# Editing a nanobody against a MutS_I domain

The surface covered by this nanobody ran from a helix, through a short turn, onto an exposed strand and the residues beside it. It belonged to a MutS_I domain-containing protein from Desulfonema magnum. All structures and outcomes here were computed rather than measured, and real binding may differ.

Target sequence: MLLTVPPFPVKLVTRYNELKQEAPDCVLLMQVGAFMQVMNDDARAVSEITGLKLQMFGDADDPVVLGGFPKSGMDKYVGRLVRAGRSVAIAPPG

Starting nanobody: QVQLQESGGGLVQAGGSLRLTCALSERTDSLYSMGWFRQPPGKEREFVASLRWSDGSTHYTDSVKGRFTISRDNAENTLYLQMNSLKTEDTAVYYCAAYKRTLGTHGILRPYWGQGTQVTVSS

The predicted pose of the binder on its target:
């Protein structure tokens, strides 16, 4: 039962993937409203480095892995990623 | 392109001190942070210490707290690492790293690395 994940907007995933193509070696933080979002491999990397909790969406066989944190926490999360030696790309809203 | 030059490495006996210096090739107000990483023999590069440029806040890996001090000279974009009470396990190649914002406060933060300086602590 708990392996079922809620649907996730395709537009957000598509936008994330488009931006990721411009900086494929970076952890991409995409702003959505008051939150910064990370997806898939970037989400896993941020969770490993920072302890950020993740959610899964979409098909249980091929889910979108999502993490998010308030924009006000940007300095904390970016600082931790930088100290882990990661490159970071920050995308503002639209 | 930002270039980094480390200096101050060498051979020192346990309990001794060294001061590492890292100079950037250019003055810039776009620095996010600078820091030191080290690669011990046969191990992966690991974080040592960092300094955030906007407010001067510092972070240290646990094994160096109380012994190492990171500091800066704002006027010359120079970073220092004072290493006191050195131990044999501090033996490593020490790398300076700089994170520069390429597109203001929103954009890409990539590390620029120095070539490294060897620190060898003998018992």
């Amino acid at each position: 039962m708990l392996l079922t994940v809620p649907p996730f907007p395709v537009k957000l995933v598509t936008r994330y993937n488009e931006l990721k193509q411009e900086a494929p070696d970076c952890v991409l933080l995409m702003q959505v409203g008051a939150f910064m979002q990370v997806m898939n491999d970037d989400a896993r990397a941020v969770s490993e480095i920072t302890g950020l909790k993740l959610q899964m969406f979409g098909d249980a066989d091929d889910p979108v892995v999502l993490g998010g944190f308030p924009k006000s926490g940007m300095d904390k999360y970016v600082g931790r990623l930088v100290r882990a030696g990661r490159s970071v790309a920050i995308a503002p809203p639209g | 392109q930002v270039q980094l030059q480390e200096s101050g490495g060498g051979l020192v006996q346990a309990g001794g001190s060294l001061r590492l210096t890292c100079a950037l090739s250019e003055r810039t107000d776009s620095l996010y942070s600078m820091g030191w990483f080290r690669q011990p023999p046969g191990k992966e590069r690991e974080f040592v210490a960092s300094l955030r440029w906007s407010d001067g806040s510092t972070h240290y890996t646990d094994s160096v707290k109380g012994r190492f001090t990171i500091s800066r000279d704002n006027a010359e974009n120079t970073l220092y690492l004072q290493m006191n009470s050195l131990k044999t396990e501090d033996t490593a190649v020490y790398y300076c790293a700089a994170y520069k914002r390429t597109l203001g406060t929103h954009g890409i933060l990539r590390p620029y690395w120095g070539q490294g300086t060897q620190v060898t602590v003998s018992s």

Numbering is sequential along each chain, with no antibody scheme. At the start, the binder's Phe37, Phe47 and His59 gathered around target Arg83, while its Tyr32 and Tyr99 rested against target Val82. Its third binding loop, CDR3, paired backbone to backbone with target Val88 and Ile90.

## Design 1: position 110

Predicted affinity with leucine in place of Arg110 turned out far lower than for the starting nanobody. This CDR3 arginine had formed a salt bridge with target Asp25, which an uncharged leucine cannot do. That loss was a plausible cause, but the variant could not be placed reliably on the target, and the edit was dropped.

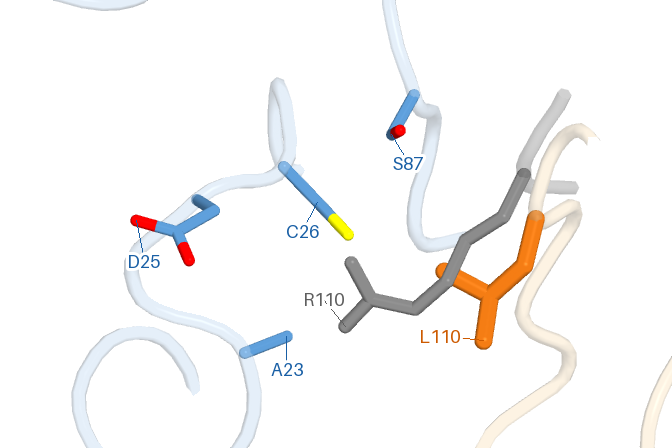
Leucine (orange) in place of binder Arg110 (gray), with target Ala23, Asp25, Cys26 and Ser87 in blue. The close-ups each come from a single predicted structure, whose polar contacts are dashed; the description keeps to bonds found in a majority of the models.

## Design 2: position 107

With methionine in place of Gly107, the binder was predicted to engage the target far more strongly than the starting nanobody did. This CDR3 position kept its backbone hydrogen bond to target Ile90 and now laid a side chain against it, while binder His106 gained contact with target Glu22. Both the added packing and the removal of a flexible glycine may have steadied the loop. This became the best design so far.

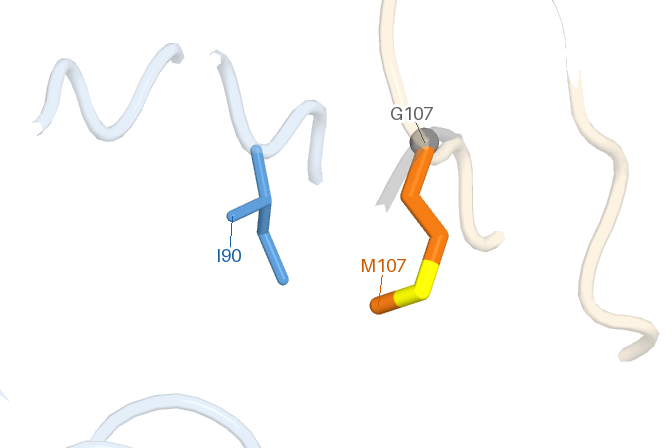
Methionine in place of binder Gly107, beside target Ile90.

## Design 3: positions 59, 99 and 107

Against the best design so far, a variant with glutamine in place of His59 and leucines in place of Tyr99 and Met107 lost heavily on predicted affinity. His59, in CDR2, had hydrogen-bonded to target Arg83, Tyr99 to the backbone of target Val82 and Arg86, and Met107 to target Ile90. No trustworthy arrangement of the complex emerged, and no single edit could be blamed.

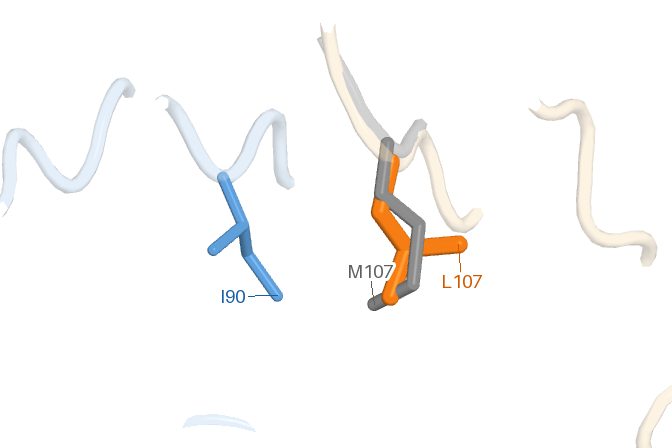
Leucine in place of binder Met107, with target Ile90.

## Design 4: positions 99, 105 and 110

Putting phenylalanine in place of Tyr99, alanine in place of Thr105 and lysine in place of Arg110 seemed to hurt predicted binding. Phenylalanine lay against target Val82 and Gly85 but, lacking a hydroxyl, lost tyrosine's hydrogen bonds to the target backbone. Lysine preserved the salt bridge to target Asp25, and position 105 only grazed the target either way. The missing hydroxyl was the likeliest cause, though it was not tested alone.

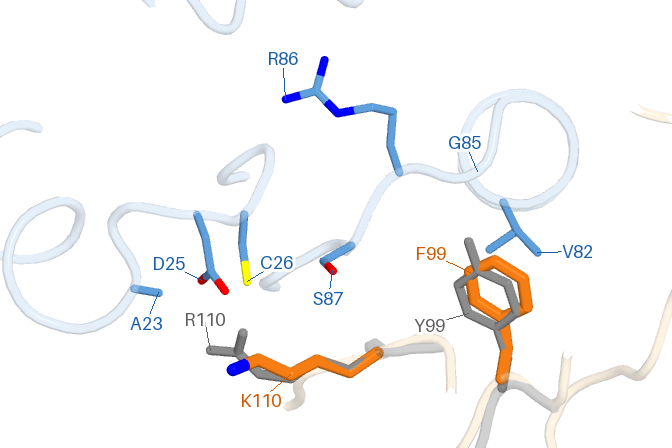
Phenylalanine in place of binder Tyr99 and lysine in place of Arg110, near target Asp25, Val82, Gly85 and Arg86.

## Design 5: positions 106 and 111

The binder took leucine in place of His106 and isoleucine in place of Pro111; predicted affinity rose greatly over the best design so far. Histidine had touched target Glu22, Ile90 and Ala91, whereas leucine settled against target Leu19 and Ala91, a natural hydrophobic match. Proline had rested on target Ser87. Isoleucine, which has the backbone NH that proline lacks, made a backbone hydrogen bond to that serine and contacted target Gly85. Binder Arg52 lost its salt bridge to target Asp75, but both edits were carried forward.

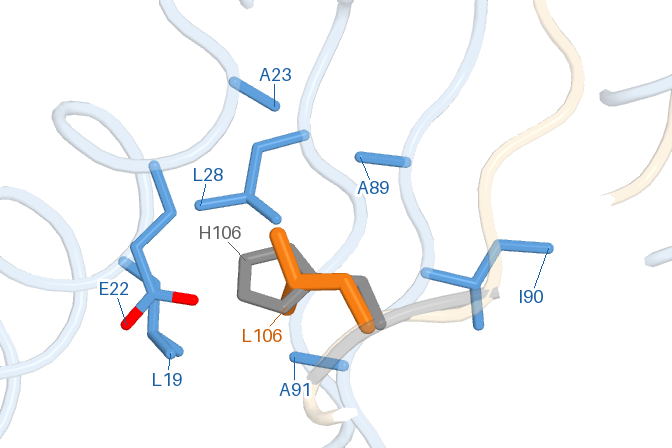
Leucine in place of binder His106, among target Leu19, Glu22, Ile90 and Ala91.

## Design 6: positions 109, 110 and 111

Computed affinity with threonine in place of Leu109, tyrosine in place of Arg110 and lysine in place of Ile111 came out lower than for the best design so far. Threonine kept the backbone pairing with target Val88, and lysine added a hydrogen bond to target Gly85. Tyrosine leaned on target Cys26 and Ser87 but offered Asp25 only a hydrogen bond. Giving up the charge pair may have outweighed these additions.

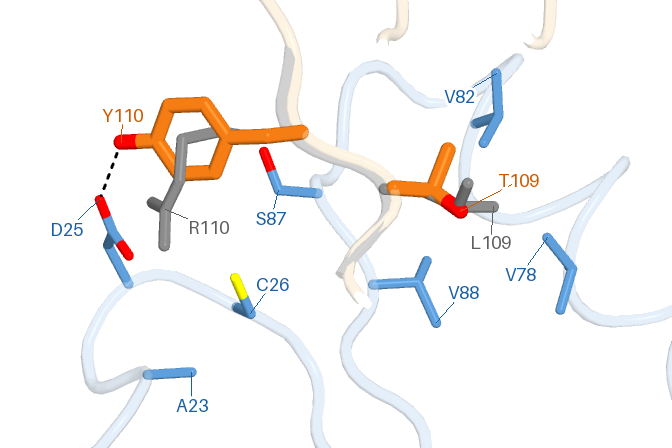
Tyrosine in place of binder Arg110 and threonine in place of Leu109, with target Asp25, Cys26, Ser87 and Val88.

## Design 7: positions 28, 106 and 111

With isoleucine in place of Thr28, proline in place of Leu106 and tyrosine in place of Ile111, the modelled binder engaged the target far less strongly than the best design so far. Position 28, in CDR1, made no lasting contact either way. Proline left target Leu19 for several nearby residues, and tyrosine shifted from target Gly85 to Val82. Meanwhile, the binder's framework residues Phe37 and Phe47 lost their hold on target Arg83, which may explain the drop.

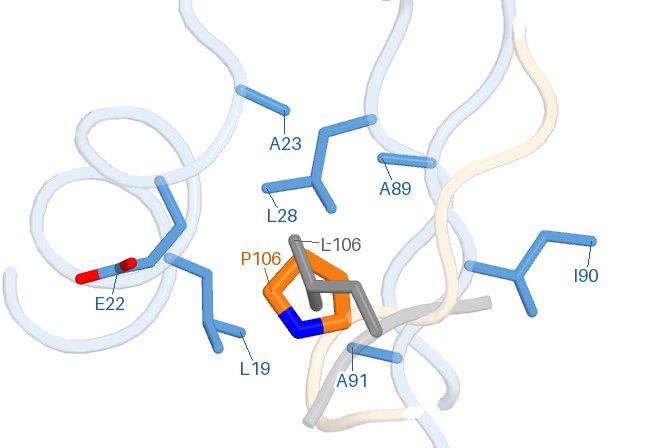
Proline in place of binder Leu106, among target Leu19, Glu22, Leu28 and Ala91.

## Design 8: positions 106, 107 and 111

A variant with phenylalanine in place of Leu106, glycine in place of Met107 and asparagine in place of Ile111 lost to the best design so far by a wide margin in predicted affinity. Phenylalanine lay against target Glu18, Leu19 and Glu22. Glycine bonded to target Glu22 instead of Ile90, and asparagine paired with target Val88. Together, the edits appeared to pull CDR3 out of its alignment with the strand.

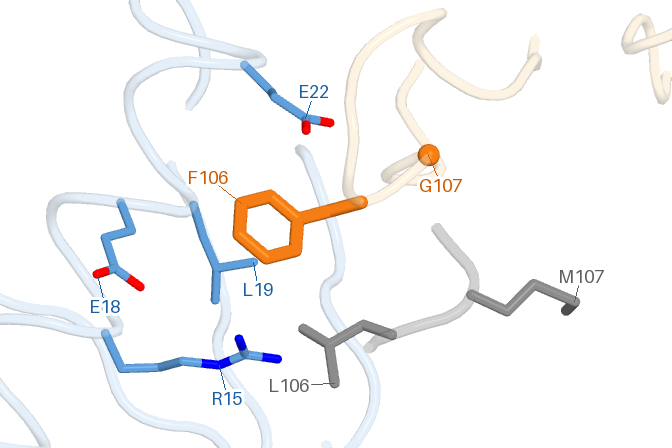
Phenylalanine in place of binder Leu106 and glycine in place of Met107, with the old binder overlaid on the new pose near target Glu18, Leu19 and Glu22.

## Design 9: position 33

Tyrosine in place of Ser33 seemed to do little to predicted binding. The larger CDR1 side chain pressed against target Val82, which serine had only brushed. Binder Leu109 gained packing with target Val88 while binder Ile108 lost it with target Ala89, perhaps an even trade. The edit was not kept.

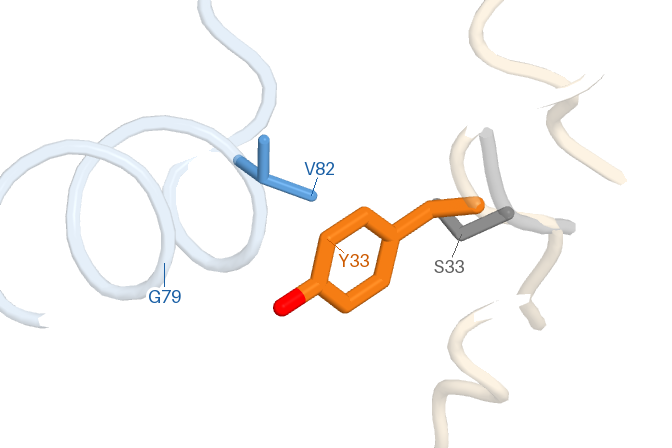
Tyrosine in place of binder Ser33, beside target Gly79 and Val82.

## Design 10: position 106

The binder took proline in place of Leu106 alone; expected affinity roughly matched the best design so far. Proline exchanged target Leu19 for Glu22, Leu28, Ala89 and Ile90, retaining Ala91. Leucine stayed, but the tie suggested that design 7 had suffered from its tyrosine at 111, or from the combination of edits.

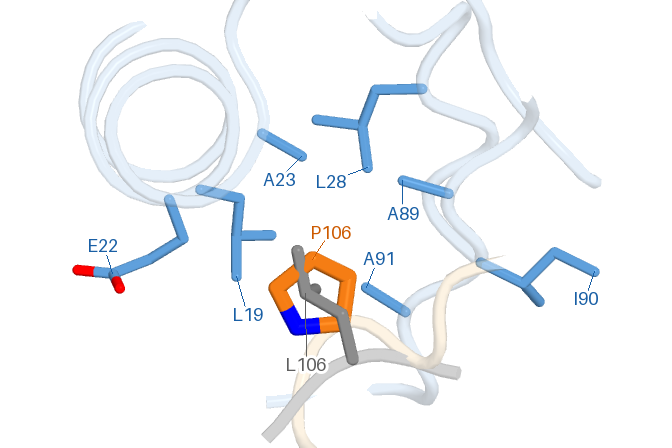
Proline in place of binder Leu106, with target Glu22, Leu28, Ala89, Ile90 and Ala91.

## Design 11: positions 33, 103 and 107

Predicted affinity with alanine in place of Ser33 and valines in place of Leu103 and Met107 turned out higher than for the best design so far. Neither Ala33 nor Val103 touched the target consistently. Val107 kept the backbone bond to target Ile90 without methionine's packing, and binder Arg52 regained its salt bridge to target Asp75. Valine's preference for strands may have helped, but the contacts did not single out a cause. All three edits were carried forward.

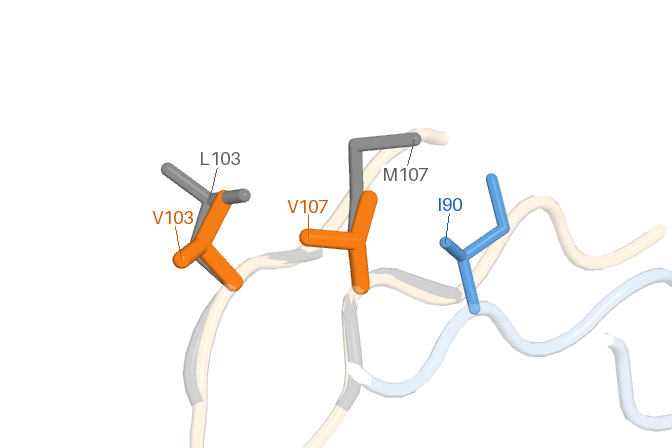
Valines in place of binder Met107 and Leu103, with target Ile90.

## Design 12: position 50

With aspartate in place of Ser50, the binder was expected to engage the target about as strongly as the best design so far. This CDR2 position went from skimming target Arg83 to forming a salt bridge with it. The cost of stripping water from the charges may have cancelled the gain, and serine stayed.

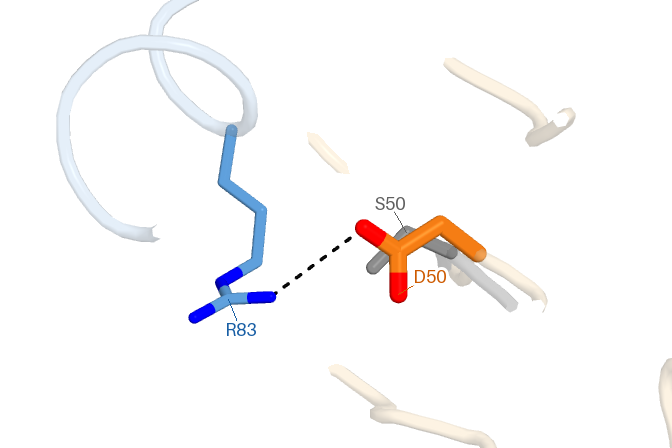
Aspartate in place of binder Ser50, beside target Arg83.

## Design 13: position 111

Against the best design so far, leucine in place of Ile111 roughly tied on computed affinity. Both isomers rested on target Gly85 and made the same backbone hydrogen bond to target Ser87, so branching appeared to matter little. Isoleucine was retained.

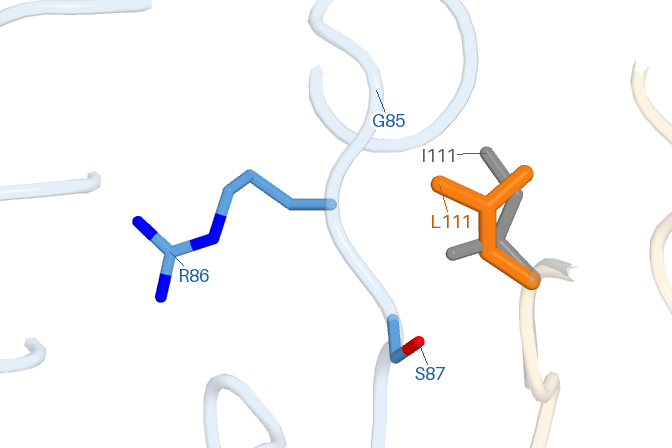
Leucine in place of binder Ile111, near target Gly85, Arg86 and Ser87.

## Design 14: position 106

Histidine in place of Leu106 seemed to hurt modelled binding. The restored histidine touched target Leu19 and Glu22 but lost leucine's packing with Ala91, and binder Thr105 slipped off target Glu22. Leucine stayed, and this single reversal suggested that the site preferred a nonpolar side chain.

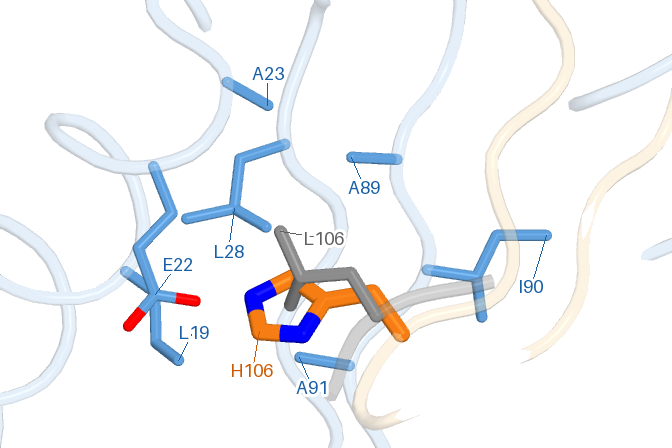
Histidine in place of binder Leu106, among target Leu19, Glu22 and Ala91.

## Design 15: positions 50, 105 and 108

The binder took glutamate in place of Ser50, tyrosine in place of Thr105 and threonine in place of Ile108; predicted affinity stayed about level with the best design so far. Glutamate formed a salt bridge with target Arg83, tyrosine moved from target Glu22 to Leu19 and Pro92, and threonine firmed up a faint contact with target Ala89. Binder Leu106 lost target Leu19, possibly offsetting those gains. None of the edits was kept.

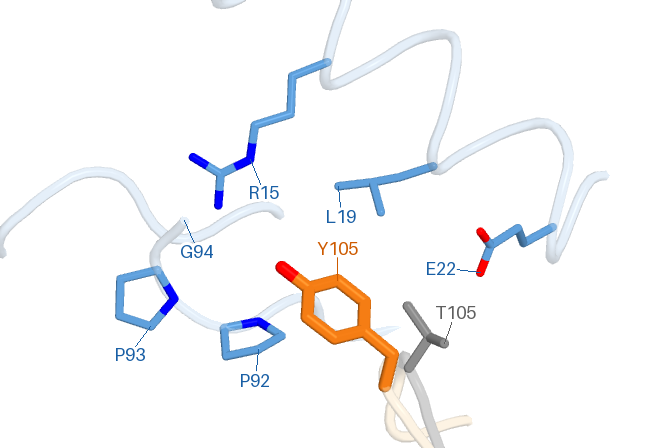
Tyrosine in place of binder Thr105, near target Leu19, Glu22 and Pro92.

## Design 16: position 109

Computed affinity with valine in place of Leu109 was essentially unchanged. The bond to target Val88 survived, as suits a contact made through the backbone. Elsewhere, binder Val107 gained packing with target Ile90, while losses included binder Tyr99's bond to target Arg86. Leucine stayed.

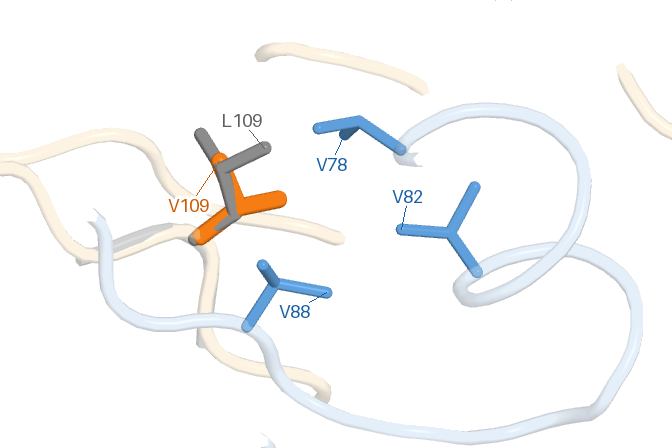
Valine in place of binder Leu109, with target Val78, Val82 and Val88.

## What this target wants from a binder

Design 11 was the overall best, predicted to bind far better than the start. It carried the new residues Ala33, Val103, Leu106, Val107 and Ile111.

Final nanobody: QVQLQESGGGLVQAGGSLRLTCALSERTDSLYAMGWFRQPPGKEREFVASLRWSDGSTHYTDSVKGRFTISRDNAENTLYLQMNSLKTEDTAVYYCAAYKRTVGTLVILRIYWGQGTQVTVSS

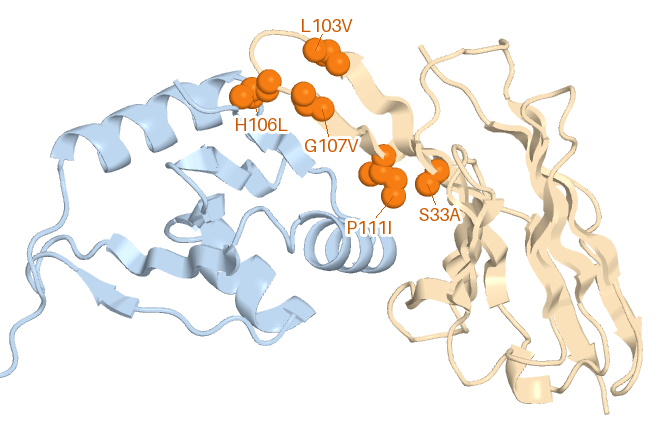
The final complex, with the target pale blue, the binder pale orange and side chains that differ from the start as orange spheres.

The predictions favored a CDR3 laid along the target's strand, with binder positions 107, 109 and 111 making backbone hydrogen bonds to target Ile90, Val88 and Ser87. Moderately sized nonpolar residues suited this loop: leucine or proline at 106, methionine or valine at 107, leucine or valine at 109, and isoleucine or leucine at 111.

Around that pairing, the favored designs kept a positive charge at 110 for target Asp25, a tyrosine at 99 for the target backbone, and binder Phe37, Phe47 and His59 around target Arg83. Extra salt bridges to that arginine brought no clear gain. The predictions argued against removing the charge at 110, histidine at 106 and glycine at 107. Less certainly, because the edits came in groups, they also disfavored losing the hydroxyl at 99 and placing bulky aromatic or polar residues at 111.